# Shaping a minibinder for dephospho-CoA kinase

Let's begin with a phenylalanine. It sat on a helix of our target, dephospho-CoA kinase from a Flavobacteriales bacterium, and side chains from two different helices of a 63-residue minibinder gathered around it. Every structure and outcome here was computed, and none came from an assay.

Here is the target: MKKIGITGGIGVGKTFVSEIFSRLGVPVFSADTEARKCMHDSDDLKNSITSHFGNGIYKKGILQKEILANIVFSDSKKLQELNNLVHPFVQNKFEIWQKEQTTPFVLKEAAILFESGAHIGLDGVICVTAPLQIRIQRVMQRDNCTKEDIIKRMENQIPQDKKEQLSDFVIVNDGKEKLLPQIQAIIKKINAL

And here is the starting binder: NEEAEAFKVLLIYAMKGRGYNYTLEDLDAMSDEEFEEIVKEAKEVFKENPEKYSLIYFFYRIL

The predicted pose of the binder on its target:
């Protein structure tokens, strides 16, 4: 059984593409969803986070999002430390889950696949992308833009080039190219490995 | 709308590195032209440390 990662930069529609794979019979593990679940619900992870960052992070078992954000978002080392606490819990969940699957391959969906080291031990990686030039052309053809329109156009500007270079497959989600033929071609390629 | 809010948080933290202390309310109240200029400058900050800003975006969305 092959273990394939799927990732993509901000706003590329990675989750939507993963859902299409799932509908085609490919089991999908959402590392992002499991990270959220572990941080809110795992007593062991909550205890590790509390021991590392302080007793104020959880109040009556409820994550104090602003307190944790203020500590880690201003400090790259603390942000990486948080990632290092969370990643092993998510990886353990994946190892248990993938052993229960009987399909030719499975997908591990992760926004921070490379950043967290979650790509290590995978047999291949799919990157979902939306090209910048096409979004710029759409903007220039419209006379009126809102902040939401600008935000939407710029969400794919956060560095994705590195993810594409490190990936084995690319899916273009630009609203012009059809997704299903790209996904089906990738499934055929992976099944032939 | 969580993706839009997470992107605004990225802008806030990128601009802190340039000596600016914007809030979400500030970003919502400013003109589209001012916002676009902030986005342009923040893009250069993102290029300097792309892993940091990917992690900020990720954790903001899942917290």
């Amino acid at each position: 059984m092959k273990k394939i990662g799927i990732t993509g930069g901000i706003g590329v529609g990675k989750t939507f593409v993963s859902e299409i794979f799932s509908r085609l019979g490919v089991p999908v593990f959402s590392a992002d969803t499991e990270a959220r679940k572990c941080m809110h619900d795992s007593d062991d992870l909550k205890n590790s986070i509390t021991s590392h960052f302080g007793n104020g992070i959880y109040k009556k078992g409820i994550l104090q999002k602003e307190i944790l954000a203020n500590i880690v978002f201003s400090d790259s080392k603390k942000l990486q430390e948080l990632n290092n606490l969370v990643h092993p819990f998510v990886q353990n969940k994946f190892e248990i889950w993938q052993k229960e699957q009987t399909t030719p391959f499975v997908l591990k969906e992760a926004a921070i696949l490379f950043e967290s080291g979650a790509h290590i031990g995978l047999d291949g990686v799919i990157c979902v992308t939306a090209p910048l030039q096409i979004r710029i052309q759409r903007v220039m053809q419209r006379d009126n833009c809102t902040k939401e329109d600008i935000i939407k156009r710029m969400e794919n500007q956060i560095p994705q080039d590195k993810k594409e270079q490190l990936s084995d497959f690319v899916i273009v989600n630009d609203g012009k190219e059809k997704l299903l033929p790209q996904i089906q071609a990738i499934i055929k390629k992976i099944n032939a490995l | 709308n969580e993706e839009a809010e997470a992107f605004k948080v990225l802008l806030i933290y990128a601009m802190k590195g340039r000596g600016y202390n914007y809030t979400l309310e500030d970003l919502d109240a400013m003109s589209d032209e001012e916002f676009e200029e902030i986005v342009k400058e923040a893009k250069e900050v993102f290029k300097e440390n792309p892993e940091k800003y990917s992690l900020i975006y990720f954790f903001y969305r899942i917290l």

That phenylalanine was the target's Phe73. Binder helices 1 and 4 met there, while helices 1 and 3 covered a second target patch around Ile150, Ile151 and Met154. Each mutant was compared with the working design, the best so far, initially this starting binder.

## Leu10Asp/Ala29Gln/Ser31Trp/Phe59Tyr

This mutant was predicted to bind far worse, and it could not be placed reliably. Binder Leu10 had touched target Ile158, and binder Phe59 had nestled among target Met39, Phe73, Leu79, Leu82 and Asn83. The other two positions had made little contact. Adding a charge and a hydroxyl to greasy contacts plausibly hurt, though neither was isolated.

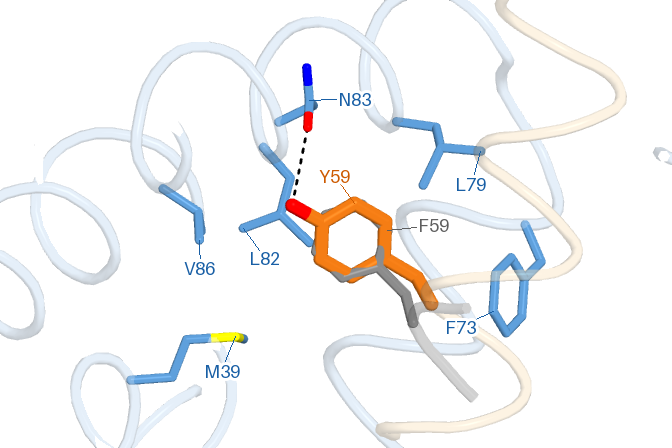
Phe59Tyr, with the old side chain gray, the new one orange, and target residues including Met39, Phe73 and Leu79 blue. Only one of the repeated predictions is pictured each time, with dashes for its possible hydrogen bonds; the text counts only contacts that most of the models share.

## Lys8Tyr/Glu51Asp/Leu55Tyr/Arg61Ala

Predicted binding was weaker, with no dependable pose. Binder Lys8, Glu51 and Arg61 had met target Ile151, Glu115 and Arg36, respectively. Binder Leu55 had fitted between target Leu79, Asn83 and Ile112, where tyrosine may have been too bulky, but any of the substitutions could have contributed.

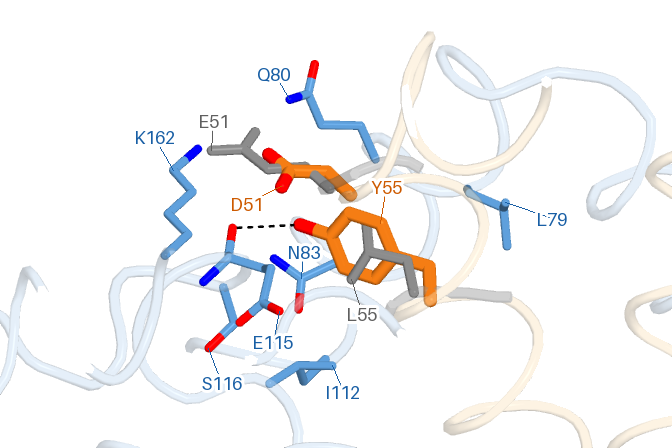
Leu55Tyr/Glu51Asp with target Leu79, Asn83, Ile112, Glu115 and Lys162.

## Lys43Ala/Phe46Lys/Tyr57Phe/Ile62Asp

Here predicted binding was far weaker, and the placement was uncertain. Binder Lys43 had hydrogen-bonded to target Gln157, and binder Tyr57 had touched target Ile10. Charges also replaced binder Phe46, against target Ile158, and binder Ile62, against target Ala35 and Arg36. Losing those hydrophobic side chains was one possible cause.

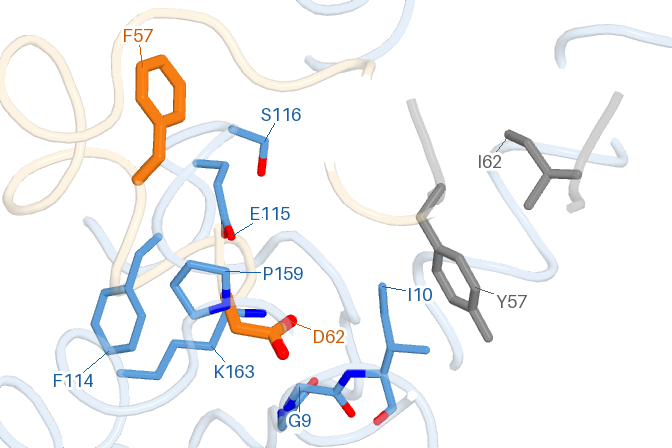
Ile62Asp/Tyr57Phe laid onto the earlier design's pose, with target Ile10, Phe114, Glu115 and Pro159.

## Tyr60Trp

Predicted binding was essentially unchanged. On binder helix 4, tyrosine had leaned on target Phe73. Tryptophan kept that contact, reached target Lys65, Glu66 and Ala69, and made a backbone hydrogen bond to Lys65, while binder Leu10 left target Ile158. The broader contact brought no net benefit, so tyrosine stayed.

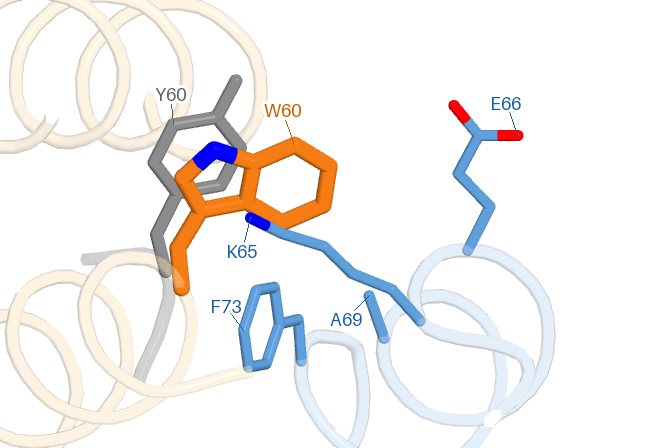
Tyr60Trp with target Lys65, Glu66, Ala69 and Phe73.

## Phe59Leu

This mutant was predicted to bind worse, and no reliable pose emerged. Leucine preserved the hydrophobic character of this helix 4 position, but probably could not fill the space between target Met39, Phe73, Leu79 and Leu82 as the ring had.

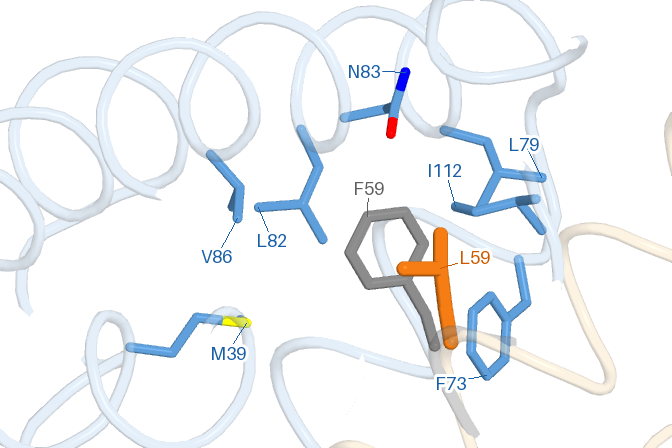
Phe59Leu with target Met39, Phe73, Leu79 and Leu82.

## Glu36Ile

This mutant was predicted to bind better. On binder helix 3, glutamate had found no lasting partner, whereas isoleucine rested against target Met140 and Ile150. That hydrophobic contact apparently outweighed losing binder Leu10's contact with target Ile158 and binder Ser54's hydrogen bond to target Glu115. Glu36Ile entered the working design.

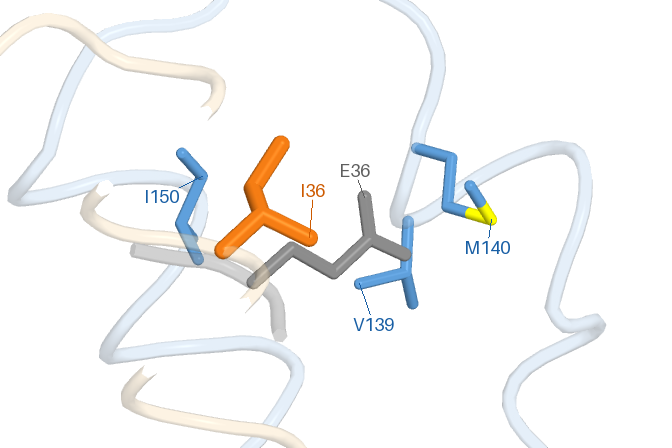
Glu36Ile with target Val139, Met140 and Ile150.

## Ile56Val

Predicted binding weakened. Valine, one carbon smaller, still reached target Phe73 and Leu79 from helix 4, but the binder shifted, and its Phe7 and Lys8 left target Ile151. Perhaps the fit was looser; the unchanged local partners did not explain the result.

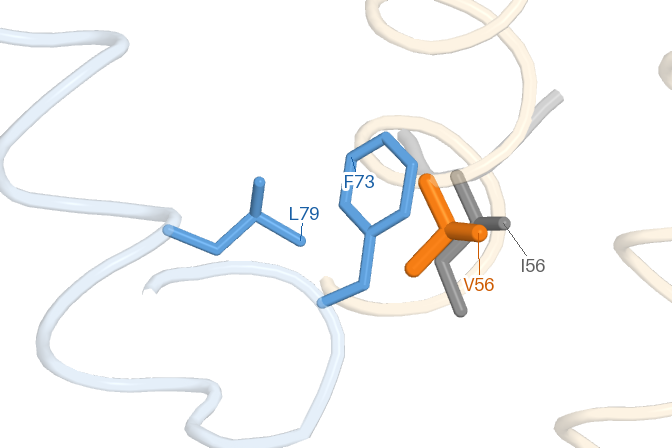
Ile56Val with target Phe73 and Leu79.

## Val39Trp/Lys47Val/Phe58Leu/Arg61Asp

The mutant was predicted to bind far worse and had no trustworthy placement. Binder Val39 had contacted target Met154, binder Lys47 had grazed target Pro159, and binder Phe58 had lain against target Asp32 and Ile112. Binder Arg61 had made a backbone hydrogen bond to target Arg36. Altered packing or the reversed charge could have been responsible.

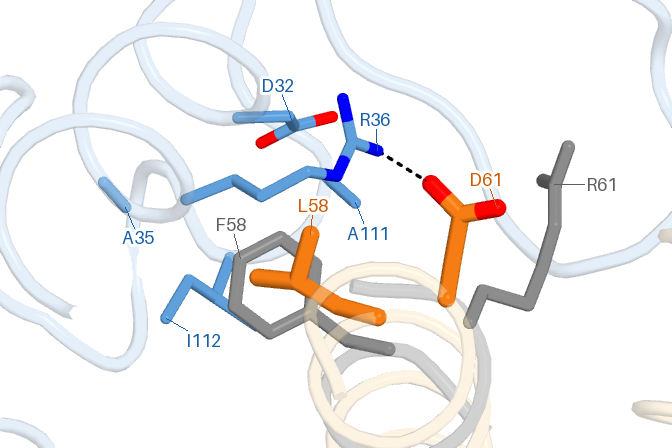
Phe58Leu/Arg61Asp with target Asp32, Arg36 and Ile112.

## Ile36Lys

With lysine, predicted binding was weaker. The new side chain kept target Ile150 but lost Met140, and the pose moved. So isoleucine outperformed both a negative and a positive residue here, suggesting that this patch rewarded hydrophobic surface over either charge.

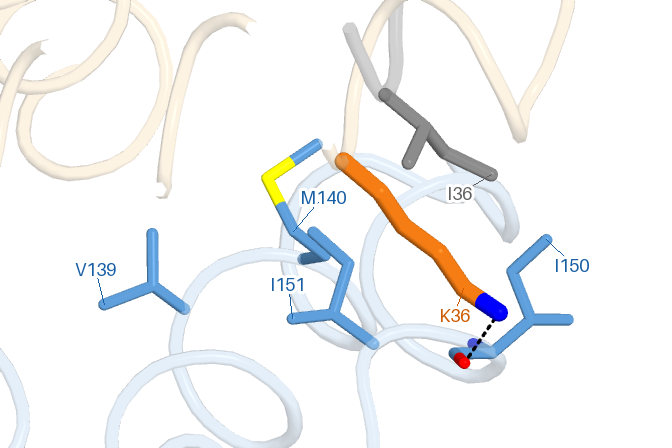
Ile36Lys with target Met140 and Ile150.

## Asn1Thr/Glu51Lys

This mutant was predicted to bind worse. In the working design, Glu51 on helix 4 had formed a salt bridge with target Lys162; lysine lost it and only brushed target Glu115. The binder shifted, bringing its terminal Thr1 against target Gln141. The charge reversal seemed the likelier cause, although it was not tested alone.

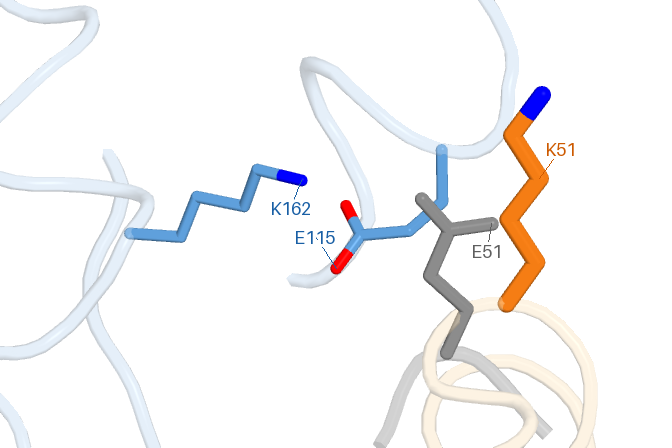
Glu51Lys with target Glu115 and Lys162.

## Asp28Leu

Predicted binding came out weaker. Asp28, on binder helix 2, had made a backbone hydrogen bond with target Lys147. In the shifted pose, leucine merely grazed target Arg142. An acidic residue may have suited these basic neighbours better.

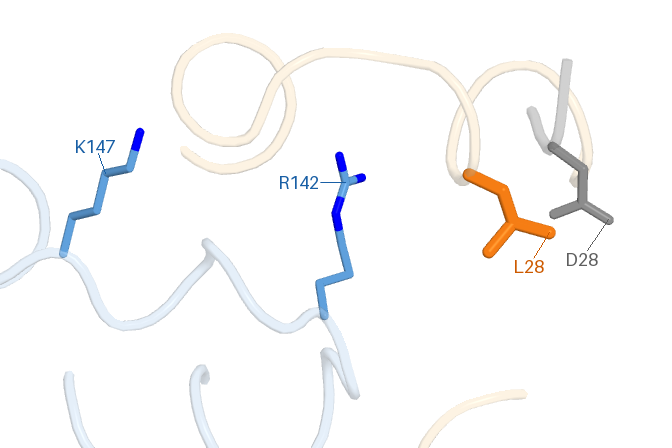
Asp28Leu with target Arg142 and Lys147.

## Ile56Leu

This substitution made predicted binding far weaker. Leucine retained target Leu79 but lost Phe73. Binder Val9 also lost that ring, and binder Glu51's salt bridge broke, despite new contacts elsewhere. Notice that leucine and isoleucine are isomers: together with the valine result, this suggested that both branching and size mattered.

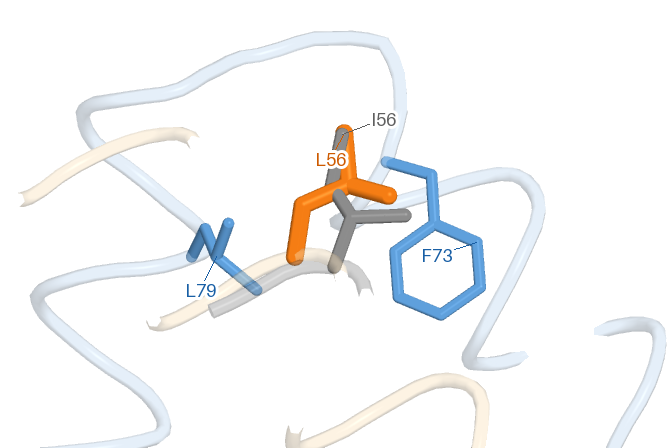
Ile56Leu with target Phe73 and Leu79.

## Ile56Phe/Arg61Gln

The mutant was predicted to bind worse. In a shifted pose, binder Phe56 kept target Phe73 but lost Leu79, and binder Gln61 lacked the earlier backbone hydrogen bond to target Arg36. That was consistent with a preference for isoleucine, though the two effects could not be separated.

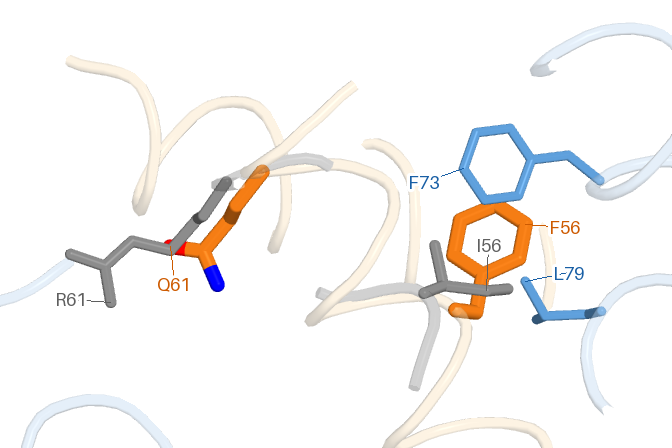
Ile56Phe/Arg61Gln with target Phe73 and Leu79.

## Glu33Lys/Phe35Tyr

Predicted binding stayed about level. On binder helix 3, the previously unengaged position 33 now met target Arg153, while position 35 exchanged target Lys147, Ile150 and Ile151 for Met140 and Arg142. The binder seemed to have traded one arrangement for a comparable one, and neither substitution was kept.

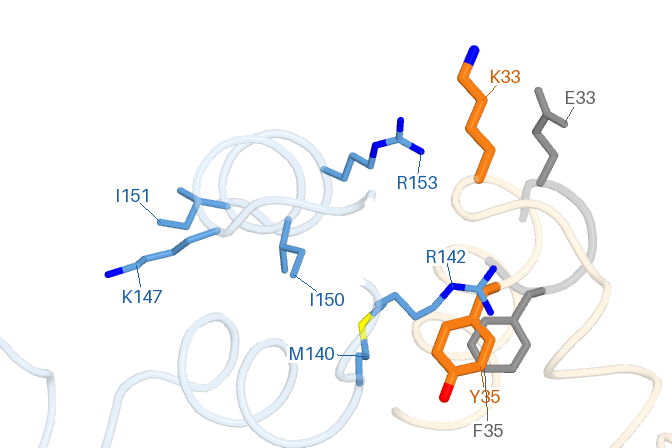
Phe35Tyr/Glu33Lys with target Met140, Arg142, Ile150 and Arg153.

## Phe59Met

With methionine at this helix 4 position, the binder was predicted to bind worse. The new side chain still reached target Phe73, Leu79 and Leu82, but gave up Met39 and Asn83. Nearby, binder Leu63 lost target Leu68 and picked up Ala69. Recall that leucine had also fallen short at position 59. Being hydrophobic was apparently not enough, and the pocket seemed to prefer phenylalanine's broad, flat ring.

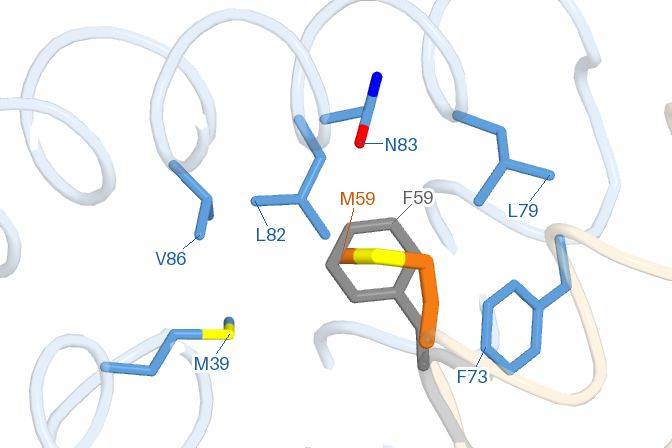
Phe59Met with target Met39, Phe73, Leu79, Leu82 and Asn83.

## Lys52Arg/Leu63Met

Predicted binding was stronger. On binder helix 4, Lys52 had simply touched target Ser76; arginine added hydrogen bonds to that serine and to the backbone of target Phe73. At the binder's tail, methionine kept leucine's contacts with target Met39, His40, Leu63, Lys65 and Leu68, and extended to Ala69 and Phe73.

Arginine's extra donors and methionine's flexible reach could each have helped. Binder Phe7 and Lys8 left target Ile151 here too, so that shift alone was a poor explanation for earlier setbacks. Both substitutions joined the working design.

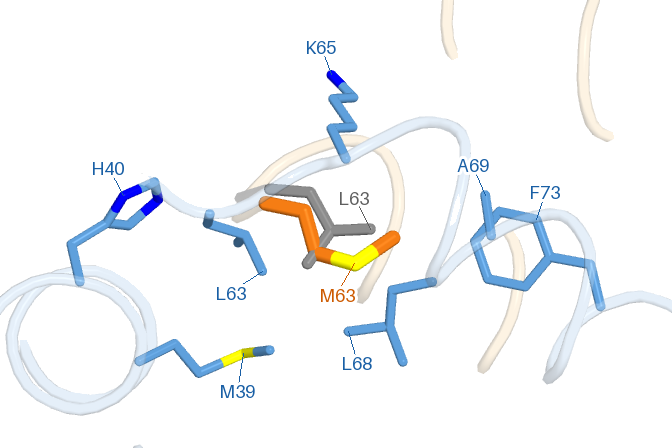
Leu63Met with target Met39, His40, Leu63, Lys65, Leu68, Ala69 and Phe73.

## Asn1Asp/Phe7Tyr/Lys43Gln/Tyr60Trp

This mutant was predicted to bind better. On binder helix 1, Phe7 had been lying against target Ile10 and Val139. The pose shifted, and tyrosine settled on target Ile151, Met154 and Glu155, with binder Ala4 and Lys8 also meeting Ile151. On helix 3, position 43 moved from target Ile158 to Met154. On helix 4, tryptophan kept tyrosine's contacts with target Lys65 and Phe73 and added Ala69.

There were apparent costs: binder Asp1 and Glu3 sat near like charges on target Glu148 and Glu155, respectively, and binder Arg61 lost a salt bridge with target Asp32. Fuller coverage of the target's Ile151 and Met154 may have outweighed them. Since Tyr60Trp alone had been neutral in an earlier background and the others were never isolated, no single substitution could take the credit. All four entered the working design.

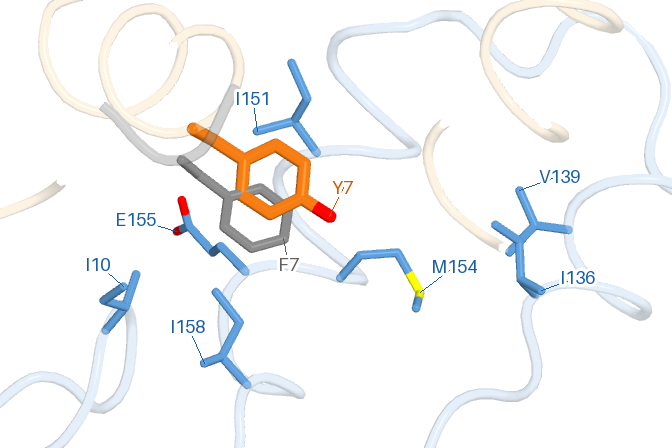
Phe7Tyr with target Ile10, Val139, Ile151, Met154 and Glu155.

## Tyr13Leu/Lys16Arg/Asp28Glu/Phe35Glu

Predicted binding was weaker. Binder Phe35 had covered target Lys147, Ile150 and Ile151; glutamate instead touched target Met140 and formed a salt bridge with Arg142. Binder Ala4 and Tyr7 also came away from target Ile151. On helix 1, Leu13 kept target Phe73 but lost Ser74, while binder positions 16 and 28 went from glancing contacts to no lasting ones. The new salt bridge may not have repaid the loss of two aromatic rings, though the causes could not be separated. The working design stayed as it was.

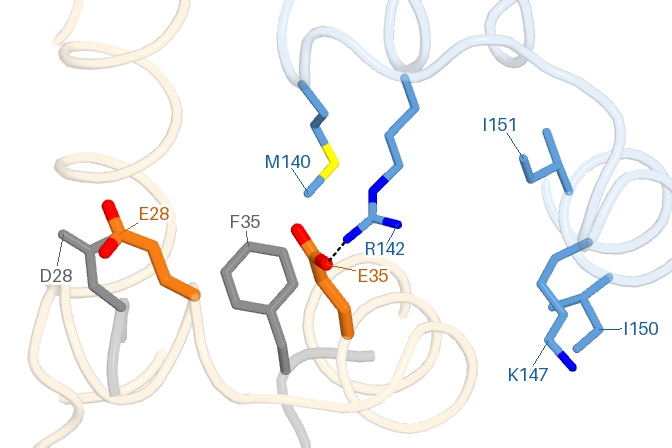
Phe35Glu/Asp28Glu with target Met140, Arg142, Lys147, Ile150 and Ile151.

## What this target wanted from a binder

The best design overall carried Asn1Asp/Phe7Tyr/Glu36Ile/Lys43Gln/Lys52Arg/Tyr60Trp/Leu63Met. It was predicted to bind far better than the starting binder, and its interface was modelled with confidence.

Here is its sequence: DEEAEAYKVLLIYAMKGRGYNYTLEDLDAMSDEEFIEIVKEAQEVFKENPERYSLIYFFWRIM

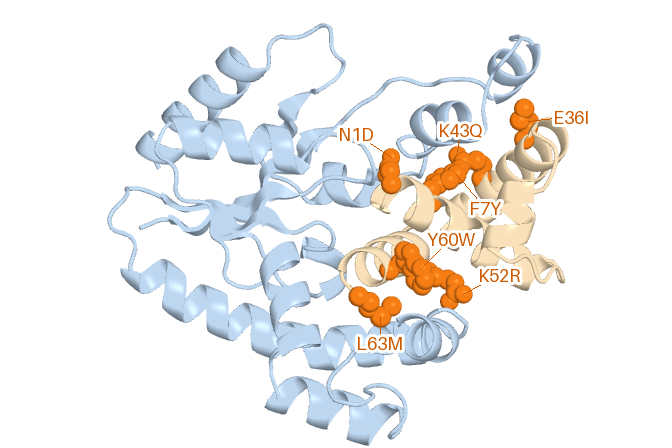
The whole final complex, with the target pale blue, the binder pale orange, and side chains that differ from the start as orange spheres.

So, let's return to the target's Phe73. Around it, the predictions favored hydrophobic side chains of particular shapes on binder helix 4. Phenylalanine at position 59 did better than leucine or methionine, and isoleucine at 56 did better than valine or leucine. A hydrogen-bonding arginine at 52 and a long, flexible methionine at 63 were favored as a pair, while position 60 accepted either tyrosine or tryptophan.

On the second patch, the clearest preference was for isoleucine over a charged residue at binder position 36, facing target Met140 and Ile150. The best design also laid aromatic rings from positions 7 and 35 against target Ile151, and kept Glu51 opposite target Lys162, although the evidence for those came only from combined substitutions.

As for what to avoid, the predictions went against leucine in place of binder Asp28, and against every mutant that put a charge on a hydrophobic contact, at binder position 10, 35, 36, 46 or 62, though only 36 was tested alone. Above all, they favored leaving binder Ile56 and Phe59 as they were, because even conservative substitutions there weakened predicted binding.